Engineer: The target is a DUF3077 domain-containing protein from Pseudomonas.

Target sequence: MFTNQAPRRSRGRRRNGMEKELQIPRIKKLATTGVGHFGEGAEVGVQDPLFRVVAGHPLDHAVEQATVLMCAVHKISDLAMVETDHLPTLLTAVHYLSGMAKALAQDVNHGLTVRLPAE

Starting minibinder: GLSKEERRRALRDLILENELFFAYLRVQSPLVRLLELEDDDDDDDDDDDEEEEELIKEYKDAKKEAEKFPDKNPKSLVKVIDNADKAVDKLEKR

Backbone model:
Amino acid sequence: MFTNQAPRRSRGRRRNGMEKELQIPRIKKLATTGVGHFGEGAEVGVQDPLFRVVAGHPLDHAVEQATVLMCAVHKISDLAMVETDHLPTLLTAVHYLSGMAKALAQDVNHGLTVRLPAE
Amino acid sequence: GLSKEERRRALRDLILENELFFAYLRVQSPLVRLLELEDDDDDDDDDDDEEEEELIKEYKDAKKEAEKFPDKNPKSLVKVIDNADKAVDKLEKR
């Protein structure tokens, strides 16, 4: 039995404190910066990493994608506990998927740190 | 190499490390949403207050879960939490 009685939510439409005279278009949603990366190049410290977060994506989307990746990592890790014949392949998948998630989280953390200065 | 028991132990340690990372992501998610609500501060609507309260609770629950892990919390997470606690305190006082 399911219930559909979740409360309805609506965002307020009136922006009187930010009316047209001083209204700045809301063009600065929190976005990825491109700092997050993973996968070292062939020569450590000299070459760019193999993978980098593309700047300009909404941060809430980046966190959601990192969560999706870690859900997959969790399930693959559980499978690795019982599927020993494929362990090297499963661990390789865990390595790259978790690397992508960590790059996203590092990028999100950088964006948050810029907006939440230590004061 | 490694014995079967050593491999299972290493894999179990990996799973626990991933759970810490999950806790980190759960802290980041509501914080991003809270900051985006703060940019839209010209409206004192009850709908915004309800969403804000839910996000603050989600943040506090996620912070509590992250604090259950060993002393090796990432320095970046600690700094973000410290700054976010200040922001949440300001939101709760208005």

Analyst: All structures and changes in binding discussed here come from computational prediction, not from laboratory measurement.

Engineer: What happens with asparagine in place of the binder's Asp39, in helix 1, and tyrosine in place of Glu50, in helix 2?

Analyst: Predicted binding is about the same, so the starting design remains the current lead. Asp39 forms a salt bridge with target Arg115, which the neutral asparagine only grazes, suggesting that the bridge is dispensable. Neither side chain at position 50 has a lasting target contact.

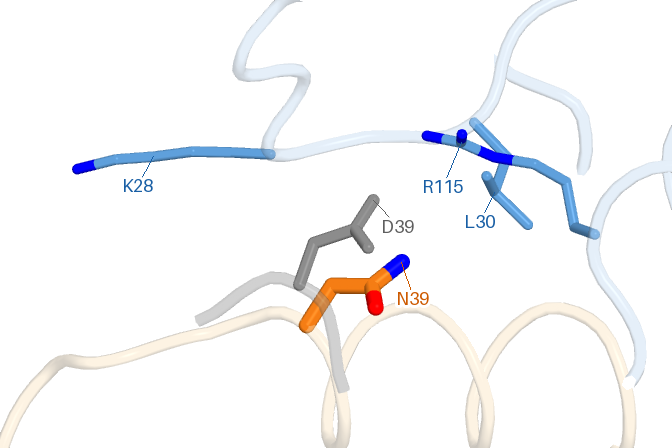
Asparagine in place of Asp39 near target Lys28, Leu30 and Arg115, with the old side chain gray, the new one orange and target residues blue. Throughout, dashed lines are the polar contacts of just the one model drawn; a bond that most other predictions lack is treated as absent in the text.

Engineer: And isoleucine in place of Ala87, in helix 3?

Analyst: It is computed to be neutral and is not kept. The larger side chain rests against target Leu116, which alanine hardly reaches, but binder Tyr24 loses its hydrogen bond and packing with target Asn109.

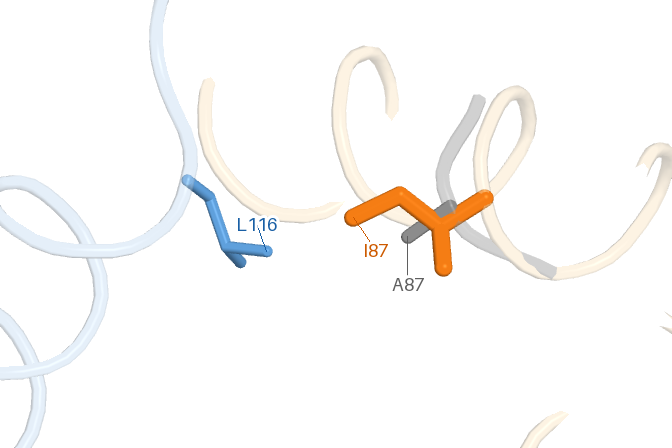
Isoleucine in place of Ala87, with target Leu116.

Engineer: What about isoleucine in place of Leu31 and alanine in place of Asp40, both in helix 1?

Analyst: The current lead stays, with little change in predicted binding. Although the binder shifts, isoleucine meets target Leu112 as leucine does, so either hydrophobic shape seems acceptable. Alanine gives up only a faint contact with target Arg11.

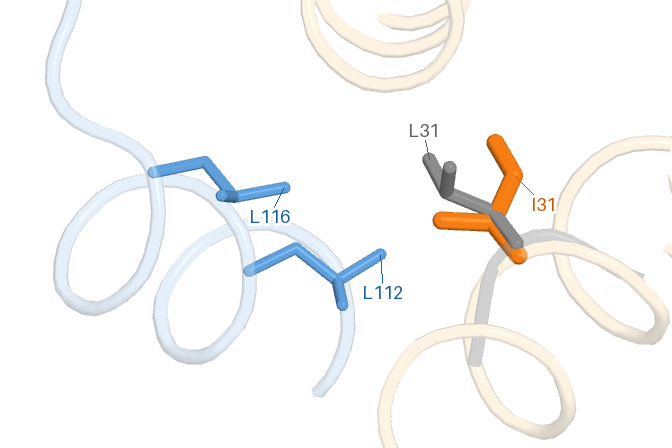
Isoleucine in place of Leu31, with target Leu112 and Leu116.

Engineer: Suppose helix 1 takes valine in place of Glu19 and arginine in place of Gln28.

Analyst: That is predicted to weaken binding greatly, and the pair is dropped. Glu19 only brushes target His74, whereas Gln28 hydrogen-bonds to the backbone of target Ala105 and lies against Val108 and Leu112. A long, charged arginine may fit poorly there, but the variant has no reliable placement, and either replacement could be responsible.

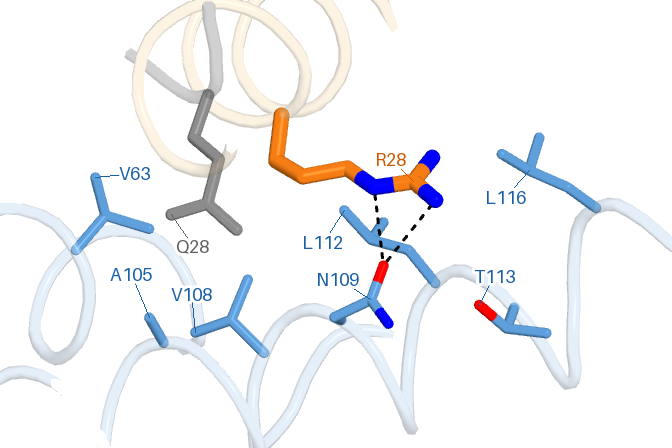
Arginine in place of Gln28, with target residues including Ala105, Val108, Asn109 and Leu112.

Engineer: How does glutamate in place of Asp42 fare, in the loop after helix 1?

Analyst: Predicted binding hardly moves, and Asp42 stays. The charge is the same, and neither residue settles against the target.

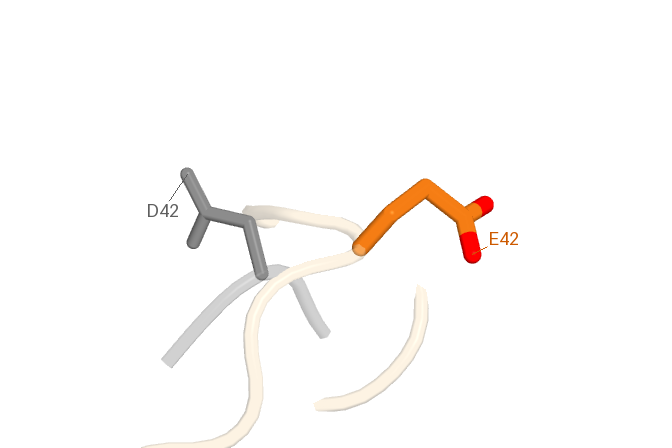
Glutamate in place of Asp42, with the old binder overlaid on the new pose and no target residue near enough to draw.

Engineer: And glutamine in place of Arg33, in helix 1?

Analyst: The computed effect is neutral, so it is not adopted. Neither residue engages the target consistently, which may be why the positive charge is not missed.

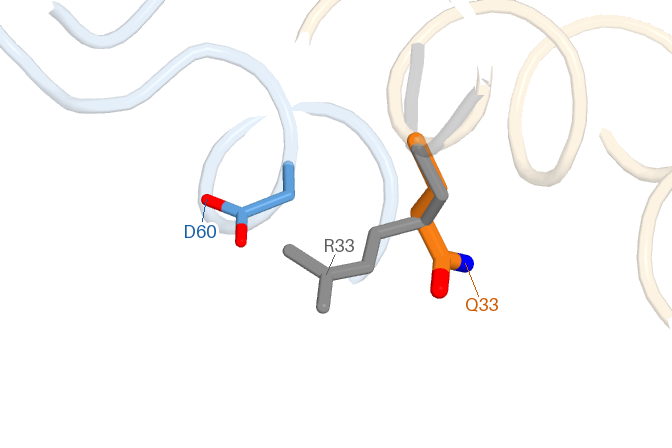
Glutamine in place of Arg33, with target Asp60.

Engineer: What comes of glutamate in place of Leu11 with alanine in place of Arg33, along the same helix?

Analyst: Binding is predicted to stay much the same, as does the current lead. Leu11 covers target Ala80, Met81 and Leu87, while glutamate retains only Met81 and Ala33 has no stable partner. Putting a charge on a hydrophobic patch is usually costly, and the contacts do not explain the tolerance here.

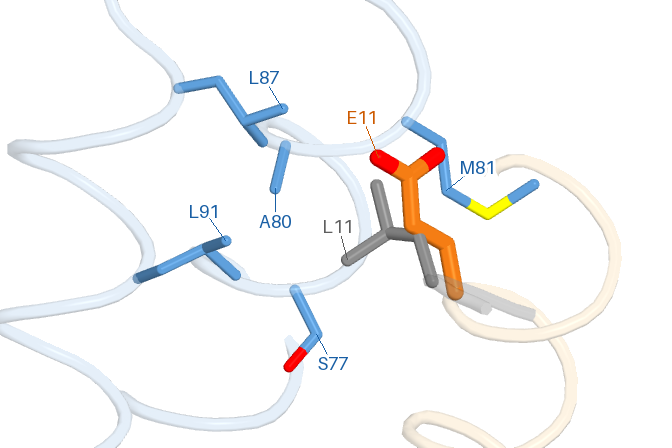
Glutamate in place of Leu11, with target residues including Ala80, Met81 and Leu87.

Engineer: What does lysine in place of Glu36 do, late in helix 1?

Analyst: It is predicted to strengthen binding and becomes the current lead. Glu36 lies against target Lys29 and Leu30, but also close to the negative Asp60. With lysine, the binder shifts and forms a salt bridge to Asp60. Turning repulsion into attraction is the likely source of the gain.

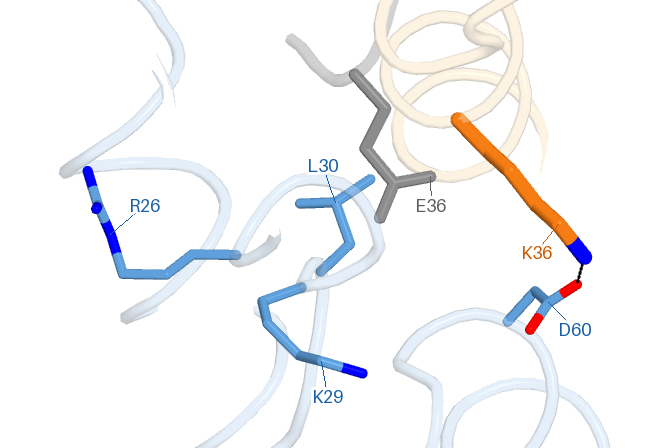
Lysine in place of Glu36, with target Arg26, Lys29, Leu30 and Asp60.

Engineer: From there, what about methionine in place of Val32 and isoleucine in place of Lys36?

Analyst: The pair is computed to be strongly unfavorable and is discarded. Val32, in helix 1, nestles against target Leu59, Asp60 and Leu112, where a longer methionine might be crowded. Isoleucine cannot preserve the salt bridge to Asp60. With no dependable model of the complex, both explanations remain inferences.

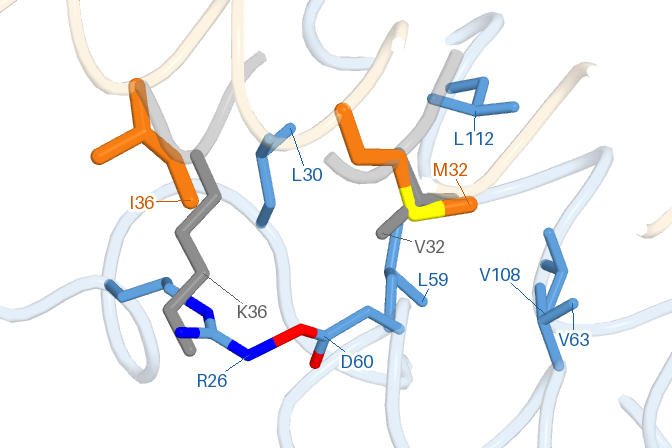
Methionine in place of Val32 and isoleucine in place of Lys36, with target residues including Leu59, Asp60 and Leu112.

Engineer: And glutamate in place of Asp39?

Analyst: No real change in binding is predicted, so Asp39 stays. The binder shifts, and the longer acid trades the bridge to target Arg115 for glancing contact with Lys29 and Leu30. Again, that bridge appears optional.

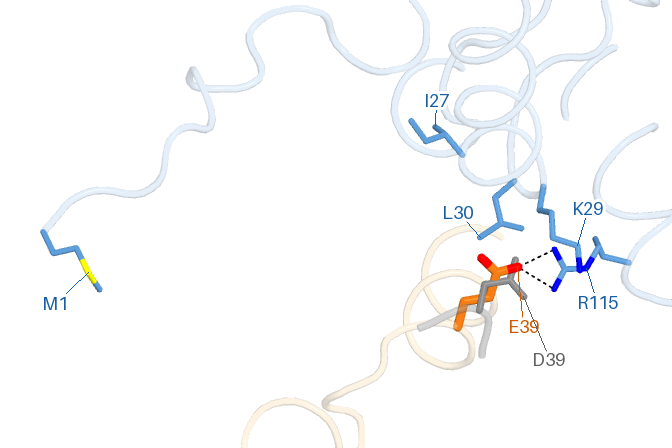
Glutamate in place of Asp39, with target residues including Lys29, Leu30 and Arg115.

Engineer: How about phenylalanine in place of both Arg8, in helix 1, and Leu91, in helix 3?

Analyst: This round is computed to be neutral and is set aside. Unlike arginine, Phe8 leans on target Met81, and in the shifted complex binder Leu11 reaches target Leu91. The binder's position 91 remains unengaged. Extra hydrophobic contact at this end seems to add little.

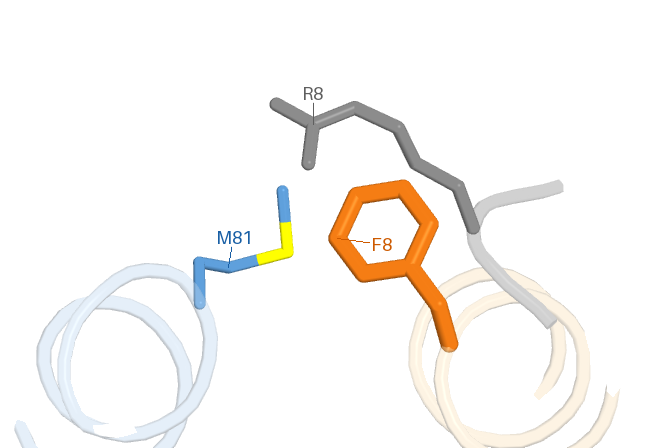
Phenylalanine in place of Arg8, with target Met81.

Engineer: What follows from alanine in place of Glu38 and asparagine in place of Asp40, near the end of helix 1?

Analyst: Predicted binding holds level, and neither is retained. Neither acid has a regular target partner in the current lead. The binder shifts after their removal, but Ala38 merely skims target Glu19 and Asn40 finds no lasting contact.

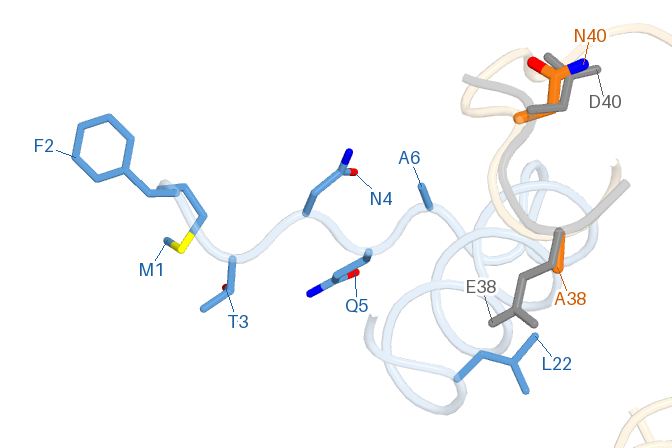
Alanine in place of Glu38 and asparagine in place of Asp40, with target residues including Met1 through Ala6 and Leu22.

Engineer: Suppose glutamate goes in place of Leu34, in helix 1, and leucine in place of Ala87.

Analyst: A large weakening of binding is predicted, so the current lead stands. Leu34 has no persistent target contact, Ala87 scarcely reaches target Leu116, and the variant cannot be placed with confidence. Contacts do not explain the loss. The new charge might disturb the binder's own packing, but leucine at 87 could also be responsible, even though isoleucine is tolerated there.

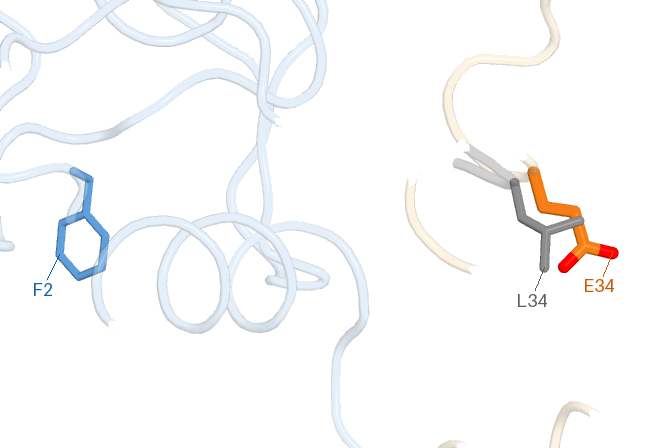
Glutamate in place of Leu34, with target Phe2.

Engineer: What about asparagine in place of Gln28 and phenylalanine in place of Asp41, in the loop?

Analyst: They are computed to be highly unfavorable and are not kept. The shorter asparagine still meets target Val108 and Leu112, but hydrogen-bonds to Asn109 instead of the Ala105 backbone. Phe41 loses the packing and backbone hydrogen bond that Asp41 has with target Lys20. The binder also shifts, and its Leu25 leaves target Met70. Glutamine's reach may matter, though neither replacement of Gln28 appears alone.

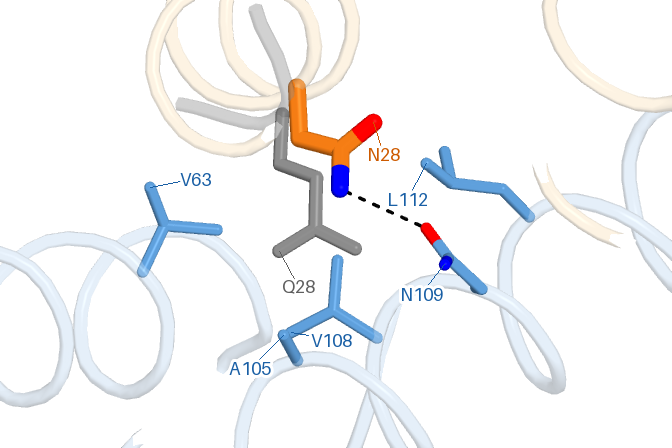
Asparagine in place of Gln28, with target Val63, Ala105, Val108, Asn109 and Leu112.

Engineer: And glutamate in place of Asp39, together with tyrosine in place of Asp40?

Analyst: Predicted binding is essentially unchanged, so neither carries forward. Here Glu39 keeps the bridge to target Arg115 and lies along Ile27 and Leu30. Tyr40 also reaches Ile27, where aspartate has no firm contact. These additions at the helix end apparently count for little.

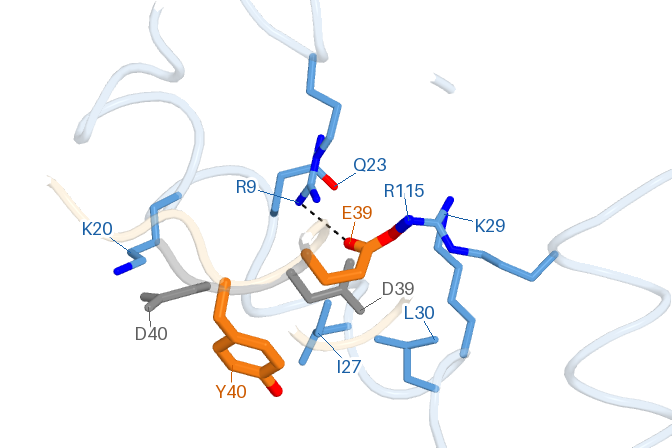
Glutamate in place of Asp39 and tyrosine in place of Asp40, with target residues including Ile27, Leu30 and Arg115.

Engineer: What happens with methionine in place of Tyr24, in helix 1, and threonine in place of Glu52, in helix 2?

Analyst: Binding is predicted to strengthen greatly, making this the current lead. In the preceding lead, Tyr24 makes only light contact with target Ala105 and Asn109, whereas methionine sits against Ala105. The binder shifts: its Asn18 gains a hydrogen bond to target Ser77, its Gln28 gains one to Asn109, and its Leu25 meets Thr67. A slimmer, flexible side chain may let the helix seat better. Position 52 has no sustained target contact either way, but its contribution cannot be separated out.

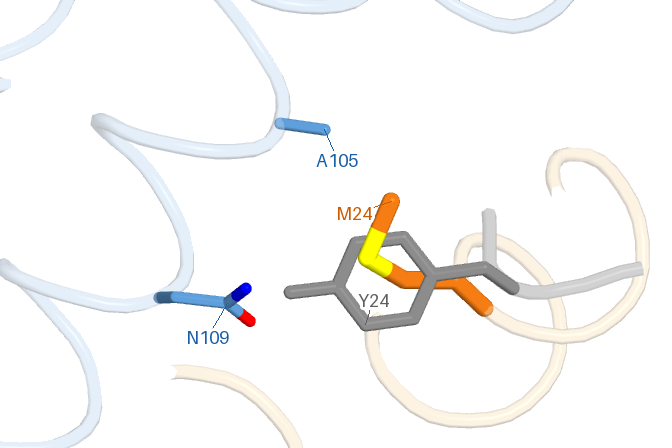
Methionine in place of Tyr24, with target Ala105 and Asn109.

Engineer: Which design is best overall?

Analyst: The one carrying Met24, Lys36 and Thr52. It has a confidently modelled interface and is predicted to bind far more strongly than the start.

Its sequence is: GLSKEERRRALRDLILENELFFAMLRVQSPLVRLLKLEDDDDDDDDDDDEETEELIKEYKDAKKEAEKFPDKNPKSLVKVIDNADKAVDKLEKR

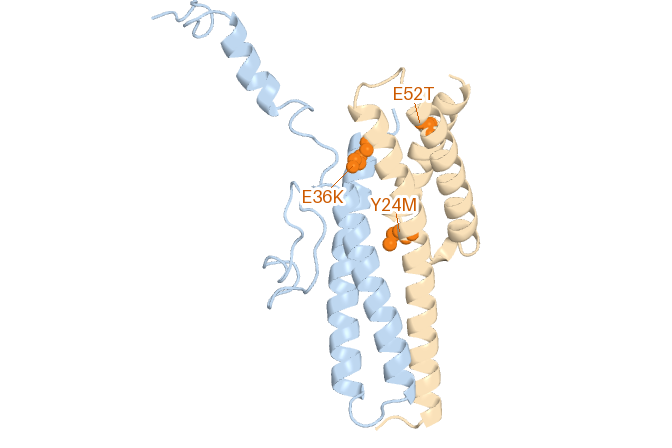
The whole final complex, with the target pale blue, the binder pale orange and side chains that differ from the start as orange spheres.

Engineer: So what does this target want from a binder?

Analyst: The predictions favor a long helix with hydrophobic side chains along the target's helices. Binder Phe21, Phe22 and Leu25 cover the surface around target Ala66, Met70 and Ala101, while binder Leu31, Val32 and Leu35 meet the patch formed by target Leu30, Leu59, Leu112 and Leu116. Helix 3 adds support, including a hydrogen bond from binder Asn83 to the target's Leu116 backbone.

The clearest preference is a positive side chain at binder position 36, opposite target Asp60, where an acid is best avoided. On evidence from paired replacements, the predictions also favor flexible methionine at 24, hydrogen-bonding glutamine at 28, compact valine at 32 and leucine at 34. Changing Gln28, enlarging Val32 or putting a charge at 34 calls for caution, as each accompanies a large predicted loss. Binder positions 33, 39 and 40 are tolerant, and extra contacts at the ends of helix 1 bring no clear predicted benefit.